# Reading a Binder Interface on SdhE

A phenylalanine flanked by acidic residues stands out at this site on the FAD assembly factor SdhE from Commensalibacter. An 88-residue minibinder lays two helices across it.

Target sequence: MVEQKENISSLEARKRRLIYRATHRGTFEADLIIGQFAMMNVPAMTIIEIEDFEKIMELADTDLMLWLTGFEPYPKKIESPVFLSLYHFAQQNKPNKH

Starting binder: HHHHDDDDDDDEFEEFIEEYLRRMRRRFRRLQRKAERDRHARRRLIRLAKLMLQFLSRWRRQLPEGSDAHREIDDFERLLRKALDYFQ

Predicted structure:
């Protein structure tokens, strides 16, 4: 019981750090797209999803934005349910959705 | 169910949104100035303004009417729409 309460407090701290990292990427586009995704989705993430998002936040912004825009195919090894959610979010928010 | 800081979270959330919006607004203003002289910056501005308007409409529904954050959204939406009218 005590461990579970400490894990919940630690999880909330990780969520806050993820939202901060996602909104402080350094470019307008990254802060907008990745930041908005994090603010909308991180609060409800499970610990497994948090771990996956933390891995995504370690990727270089230039590579990540090329992948998210679809300008380059993303490497299969970075694929996770959270990555796919972010990818589809970025695709839905492109100006020309033909 | 235990003690939750939901009321503190609401105040913290509004403050976070206000800070985020102020940062994005400053960046948009810088891009707006570049867009006068640079066609790539102009295209970038148009794309980002449309995207930002979509997100602001979502946040408006989550914030109390009359709050500082709600007013920040209103001001930013006005700025974005004027920029689109000018550059499109």
């Amino acid at each position: 019981m005590v461990e579970q309460k400490e894990n919940i407090s630690s999880l909330e701290a990780r969520k806050r750090r993820l939202i901060y990292r996602a909104t402080h990427r350094g470019t307008f586009e990254a802060d907008l797209i990745i930041g908005q995704f994090a603010m909308m989705n991180v609060p409800a993430m499970t610990i497994i999803e948090i771990e996956d998002f933390e891995k995504i936040m370690e990727l270089a912004d230039t590579d990540l934005m090329l992948w998210l825009t679809g300008f380059e195919p993303y490497p299969k090894k970075i694929e996770s349910p959270v990555f796919l959610s972010l990818y589809h979010f970025a695709q839905q928010n492109k100006p020309n959705k033909h | 169910h235990h003690h939750h800081d939901d009321d503190d979270d609401d105040d913290e959330f509004e403050e976070f949104i206000e800070e985020y919006l102020r940062r994005m607004r400053r960046r948009f203003r810088r891009l707006q100035r570049k867009a006068e002289r640079d066609r790539h910056a102009r295209r970038r501005l148009i794309r980002l303004a449309k995207l930002m308007l979509q997100f602001l409409s979502r946040w408006r529904r989550q914030l109390p009417e009359g709050s500082d954050a709600h007013r920040e959204i209103d001001d930013f939406e006005r700025l974005l729409r004027k920029a689109l009218d000018y550059f499109q």

All structures and binding changes here are computed predictions, and none has been checked by measurement. Each variant is compared with the parent sequence, the best design so far. Residues belong to the binder unless marked as the target's.

## 1. Asp9Glu/Ile17Leu

In the first helix, Asp9 has no steady partner and Ile17 grazes target Met39. Can conservative substitutions here matter?

The modelled interface improves, and both are kept. Glu9 still lacks a partner and Leu17 makes the same glancing contact, so the contacts do not explain the gain.

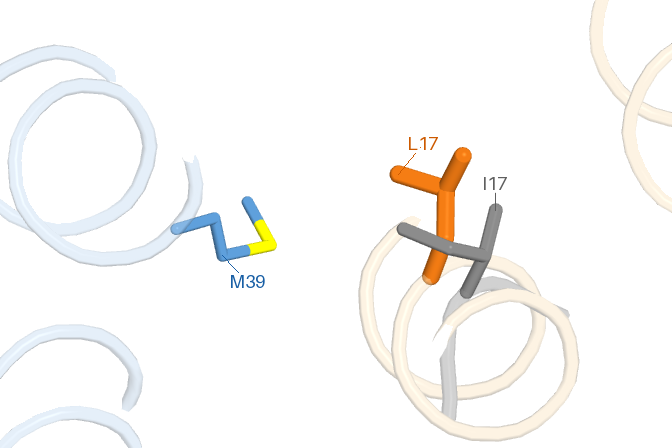
Ile17Leu beside target Met39, with the old side chain gray, the new one orange and target residues blue. Only one of the repeated predictions is pictured each time, with dashes for its possible hydrogen bonds; a bond that most other predictions lack is treated as absent in the text.

## 2. Phe16Leu/Tyr20Glu

Both rings touch target Thr23 and Met39, and Tyr20 hydrogen-bonds to the backbone of target Asp31. Can leucine and glutamate stand in?

The predicted effect is strongly negative, with no reliable binding arrangement. Lost aromatic packing and an acid near target Asp31 may both contribute.

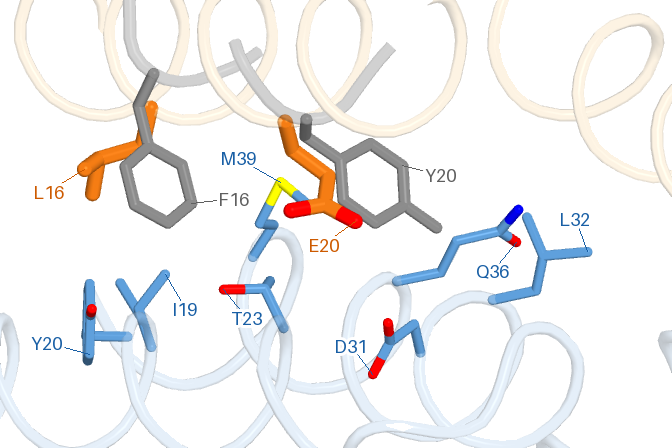
Phe16Leu/Tyr20Glu with target Ile19, Thr23, Asp31 and Met39.

## 3. Phe16Tyr/Leu48Ala

Phe16 covers target Ile19, Thr23 and Met39, while Leu48, in the second helix, meets target Phe28 and Glu29. What if one grows and the other shrinks?

The variant comes out behind in the prediction. Tyr16 adds a hydrogen bond to target Thr23, but Ala48 loses target Glu29, so reduced packing may outweigh the new bond.

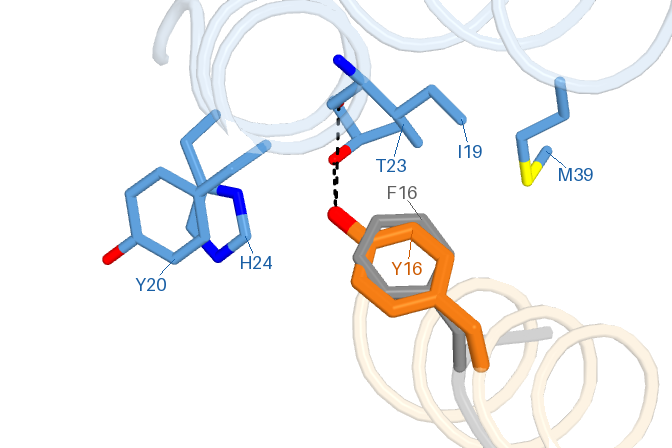
Phe16Tyr with target Ile19, Thr23 and Met39.

## 4. Glu12Asp/Arg47Asp

Glu12 forms a salt bridge with target Arg16, and Arg47 touches target His98. What do two aspartates do?

They are predicted to boost binding and join the parent sequence. Asp12 loses the bridge in this model, while Asp47 rests against target Pro95. An acid may suit the neighborhood of target Lys94, though no contact establishes that.

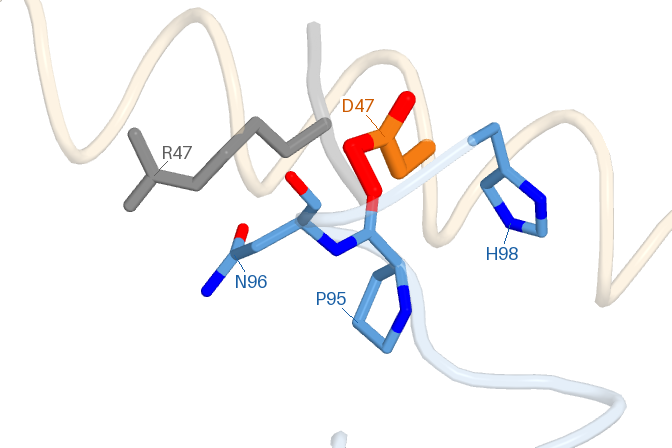
Arg47Asp with target Pro95, Asn96 and His98.

## 5. Phe55Gln/Trp59Gln

Phe55 sits among target Leu32, Gln36, Met40 and Phe89. Trp59 touches target Met39 and hydrogen-bonds to target Gln36. Will glutamines serve?

The modelled interface deteriorates sharply. Gln55 retains only target Gln36, and Gln59 just brushes target Met39. Polar amides probably cover this greasy patch poorly.

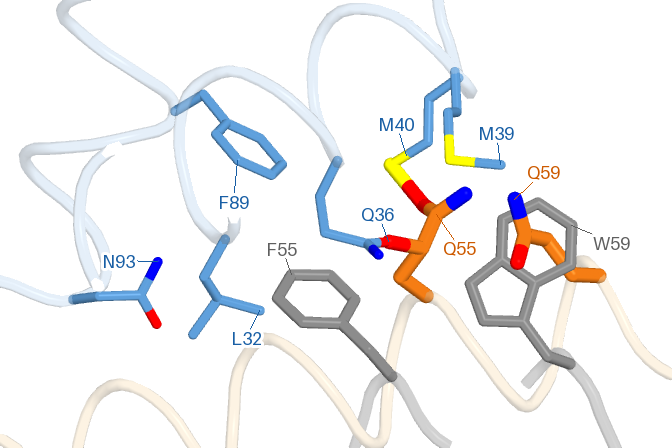
Phe55Gln/Trp59Gln with target Leu32, Gln36, Met39 and Phe89.

## 6. Arg23Glu/Asp47Phe/Phe55Val

Arg23 hydrogen-bonds to target Thr23 and His24, Asp47 touches target Pro95, and Phe55 fills its hydrophobic patch. How does changing both charge and size play out?

This variant falls far behind in the prediction and finds no dependable placement. Glu23 may repel target Asp31, and valine may be too short for the patch.

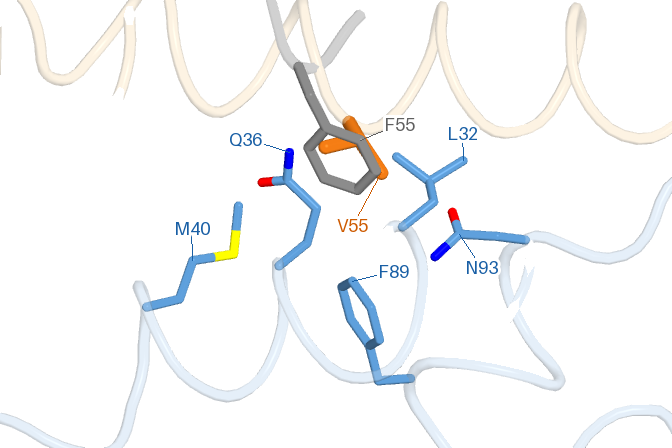
Phe55Val with target Leu32, Gln36, Met40 and Phe89.

## 7. Phe28Tyr/Leu48Trp/Phe55Gln

The binder's Phe28 and Leu48 both press on target Phe28, while Phe55 reaches target Phe89. What happens when aromatic bulk is redistributed?

Predicted binding diminishes greatly, and the complex is uncertain. Gln55 has already appeared in a losing variant, so neither new ring can be judged separately.

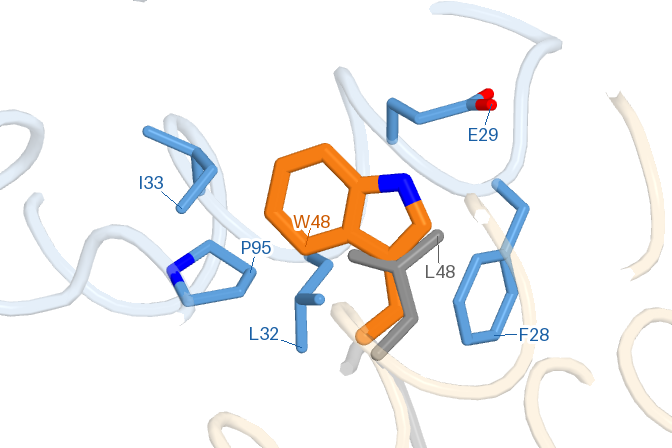
Leu48Trp with target Phe28, Glu29 and Leu32.

## 8. Tyr20Arg/Arg23Tyr

Tyr20 hydrogen-bonds to target Asp31 and Gln36, and Arg23 to target Thr23 and His24. Can they trade places?

The predicted effect is heavily negative, leaving no trustworthy geometry. Moved by a helical turn, each side chain probably misses its former partners.

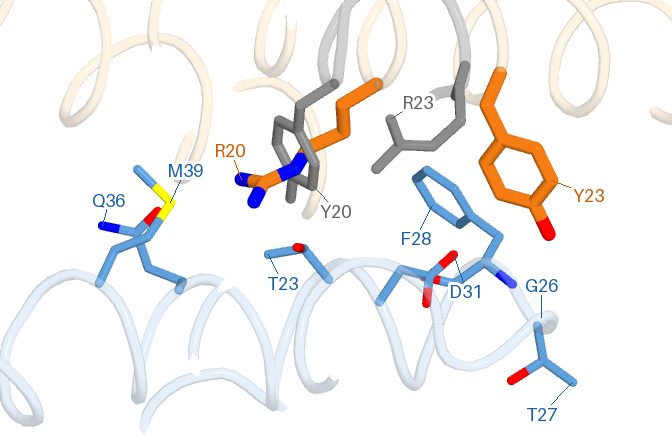
Tyr20Arg/Arg23Tyr with target Thr23, Asp31 and Gln36.

## 9. Tyr20Ile/Phe28Leu

Tyr20 lies against target Thr23, Asp31 and Met39, and Phe28 meets the target's Phe28. Is hydrophobicity without rings enough?

The modelled interface deteriorates severely, and the binder cannot be placed reliably. Shorter reach and the missing hydroxyl are plausible causes.

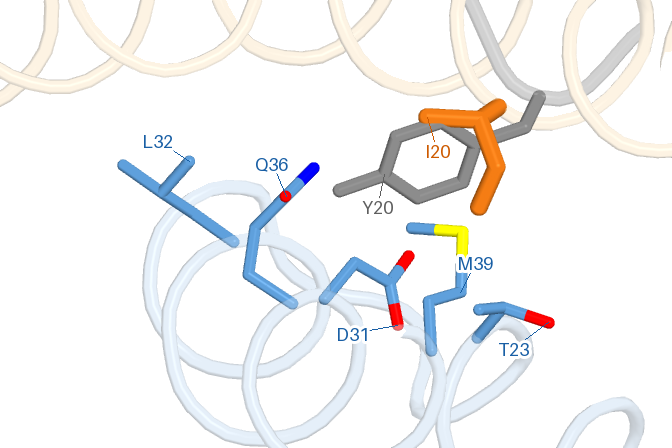
Tyr20Ile, overlaid on the parent's pose, with target Thr23, Asp31 and Gln36.

## 10. Phe16Tyr/Phe28Gln/Trp59Tyr

Phe16 touches target Ile19 and Thr23, Phe28 its target namesake, and Trp59 target Gln36 and Met39. How do more polar replacements fare?

They come out far behind in the prediction, without a well-defined complex. Weaker hydrophobic packing could be responsible, but no substitution is isolated.

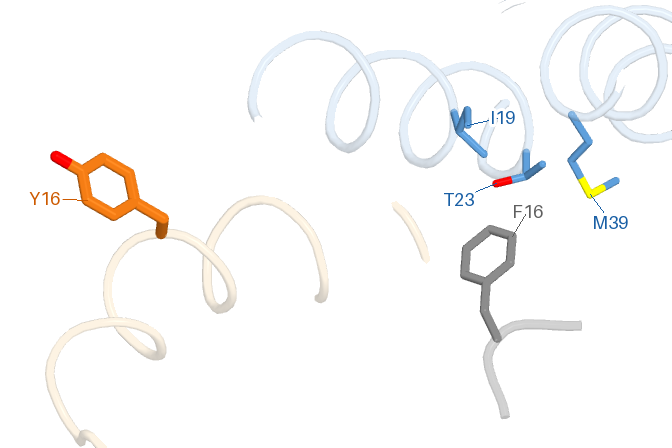
Phe16Tyr, overlaid on the parent's pose, with target Ile19, Thr23 and Met39.

## 11. Phe16Leu/Arg23Glu/Phe55Tyr

Phe16 and Arg23 flank target Thr23, while Phe55 contacts target Leu32, Gln36, Met40 and Phe89. What follows from altering both regions?

The trio is predicted to diminish binding sharply. The binder shifts: Leu16 moves to target Met39, Glu23 has no steady partner, and Tyr55 bonds to the backbone of target Ala90. That bond apparently cannot repay the disrupted contacts.

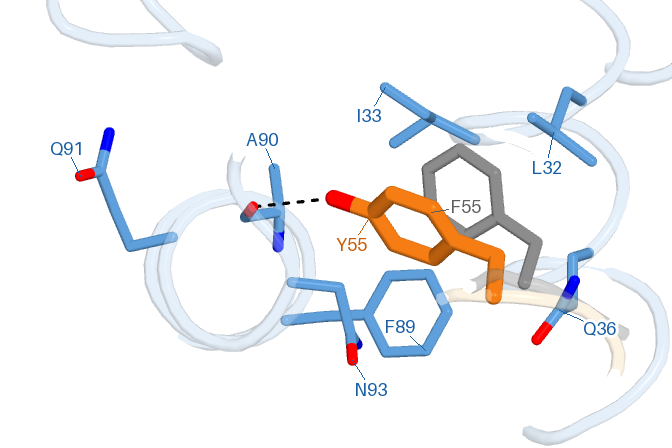
Phe55Tyr, with the old binder overlaid on the new pose, near target Leu32, Ile33, Phe89 and Ala90.

## 12. Tyr20Phe/Ser67His

Tyr20 hydrogen-bonds to target Gln36 and the backbone of target Asp31. Ser67, in a loop, has no steady target contact. What does giving up their hydroxyls do?

The predicted effect is large and negative. Phe20 stays packed but makes neither hydrogen bond. Their loss is the likely cause, although His67 cannot be excluded.

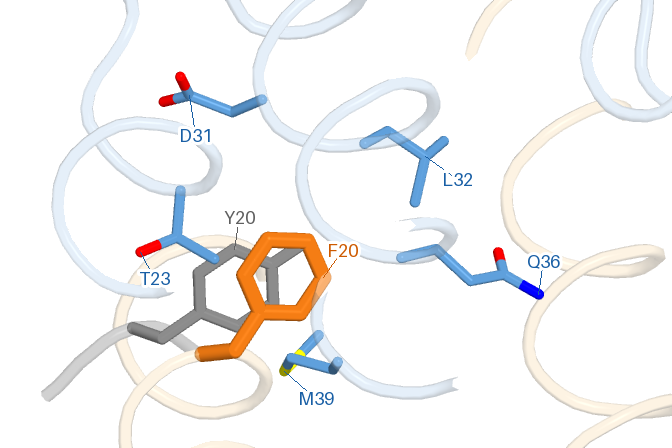
Tyr20Phe with target Thr23, Asp31, Leu32 and Gln36.

## 13. Arg27Trp/Asp47Arg

Arg27 bonds to the backbone of target Gly26 and forms a salt bridge with target Asp31, while Asp47 touches target Pro95. What do a ring and a restored arginine bring?

The modelled interface deteriorates. Both positions keep their packing, but Trp27 loses the bond and the bridge, suggesting that positive charge is useful there.

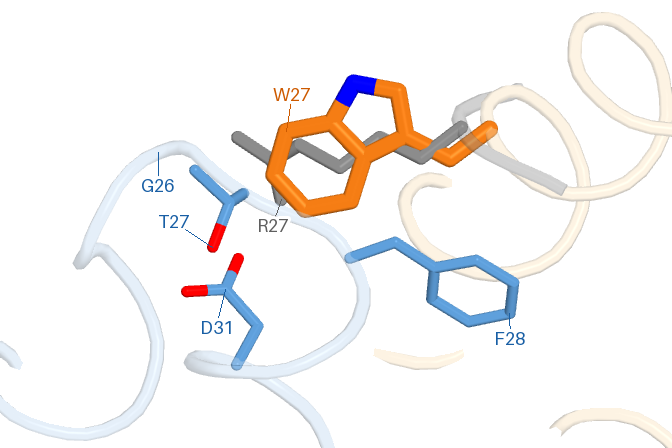
Arg27Trp with target Gly26, Thr27, Phe28 and Asp31.

## 14. Met24His/Leu31Lys

Met24 nestles among target Phe28, Asp31 and Leu32, and Leu31 skims target Phe28. Would polar side chains suit these spots?

The variant lands far behind in the prediction, with its placement unresolved. The target's ring probably prefers nonpolar neighbors at these positions.

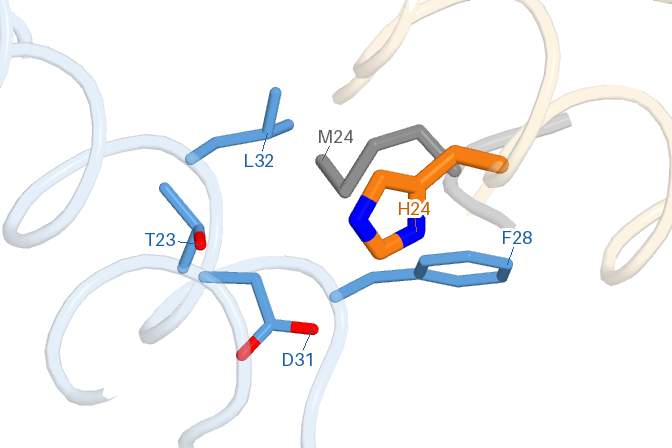
Met24His with target Phe28, Asp31 and Leu32.

## 15. Phe16Met/Leu48Tyr/Leu51Met

Phe16 contacts target Ile19 and Thr23, Leu48 target Phe28 and Glu29, and Leu51 target Leu32 and Asn93. What comes of reshaping all three?

The predicted effect is positive, and all three carry forward. Met16 keeps target Ile19, Tyr48 adds target Leu32, and Met51 touches target Leu32 and Ile33. Phe13 and Leu17 also settle against target Met39, so the gain may reflect better packing overall.

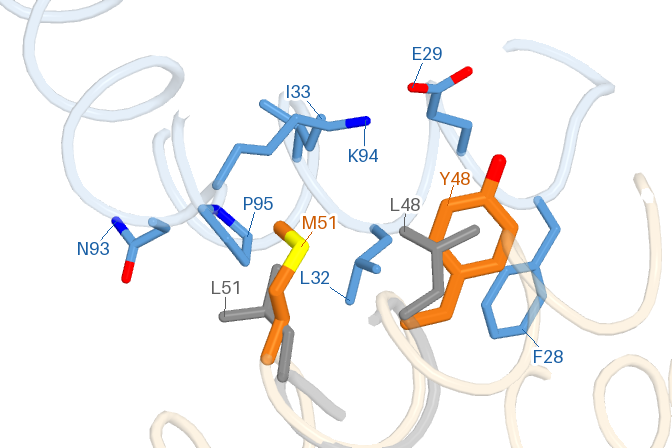
Leu48Tyr/Leu51Met with target Phe28, Glu29, Leu32 and Ile33.

## 16. Arg23His/Arg27Lys/Met52Ile

Arg23 bonds to target His24, Arg27 pairs with target Asp31, and Met52 leans on target Leu32. How do more compact side chains compare?

The modelled interface improves, making this the parent sequence. His23 hydrogen-bonds to target Asp31 and the backbone of target Thr23, Lys27 preserves the salt bridge, and Ile52 keeps target Leu32. Shorter side chains may sacrifice less flexibility on binding.

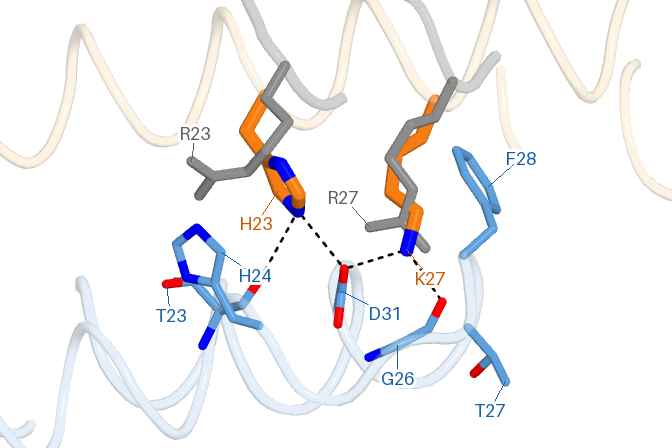
Arg23His/Arg27Lys with target Thr23, Gly26, Phe28 and Asp31.

## 17. Met24Phe/Phe55Tyr

Met24 and Phe55 share target Leu32, and Phe55 also touches target Gln36, Met40, Phe89 and Asn93. Is there room for a ring and a hydroxyl?

The pair is predicted to diminish binding greatly. Phe24 keeps methionine's partners, while Tyr55 bonds to target Asn93 but leaves target Leu32 and Met40. Lost hydrophobic contact or crowding at position 24 may be responsible.

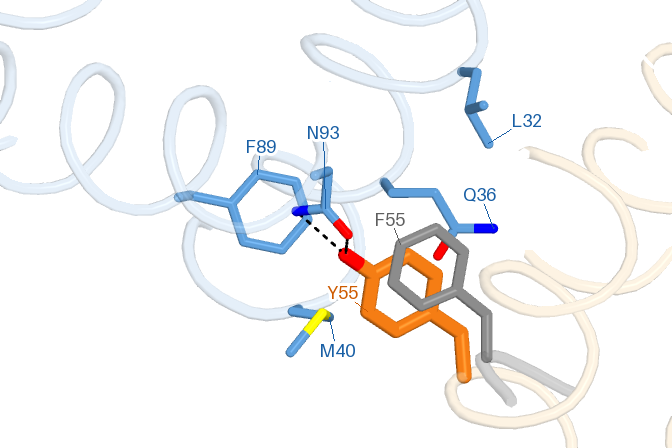
Phe55Tyr with target Leu32, Met40, Phe89 and Asn93.

## 18. His23Arg/Lys27Arg/Asp47Arg

His23 and Lys27 engage target Asp31, and Asp47 now bonds to the backbone of target Asn96. What if the original arginines return?

They come out behind in the prediction. Arg23 and Arg27 both pair with target Asp31, but Arg47 lacks the backbone bond and Arg44 loses its bridge to target Glu29. Those losses may outweigh the added pairing.

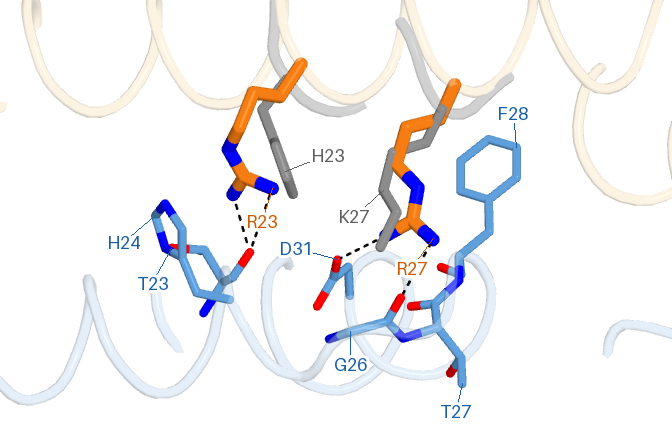
His23Arg/Lys27Arg with target Thr23, His24, Gly26 and Asp31.

## What SdhE wants from a binder

Variant 16 is the best design, far ahead of the start in the prediction. It combines the substitutions of variants 1, 4, 15 and 16.

Final binder: HHHHDDDDEDDDFEEMLEEYLRHMRRKFRRLQRKAERDRHARRRLIDYAKMILQFLSRWRRQLPEGSDAHREIDDFERLLRKALDYFQ

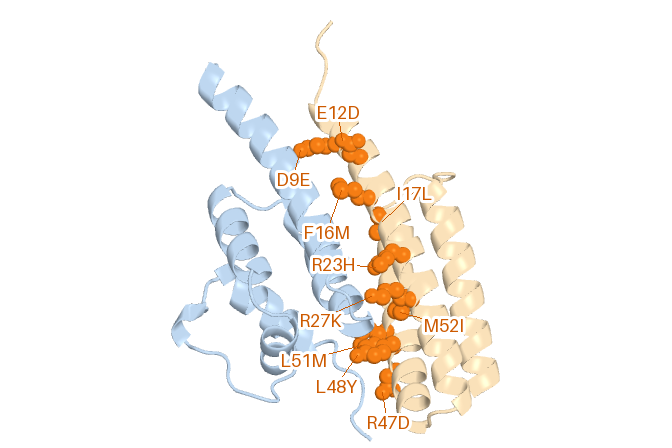
The final complex, with the target pale blue, the binder pale orange and side chains that differ from the start as orange spheres.

The predictions favor a hydrophobic center. Met24, Phe28, Leu31, Tyr48 and Ile52 cover target Phe28 and Leu32, while Phe55 and Trp59 cover the patch around target Gln36 and Met40. Position 20 favors tyrosine, which combines packing with hydrogen bonds to the target backbone.

Around that center, they favor a hydrogen-bonding residue at 23 and a positive charge at 27, both facing target Asp31, and aspartate at 47 beside the target's tail. Methionine is accommodated at 16 and 51.

The predictions argue against acids at 20 or 23, polar replacements at 24, 28 or 31, and exchanging Tyr20 or Phe55 even for a close aromatic relative. Because the substitutions come in groups, each single-position preference remains an inference.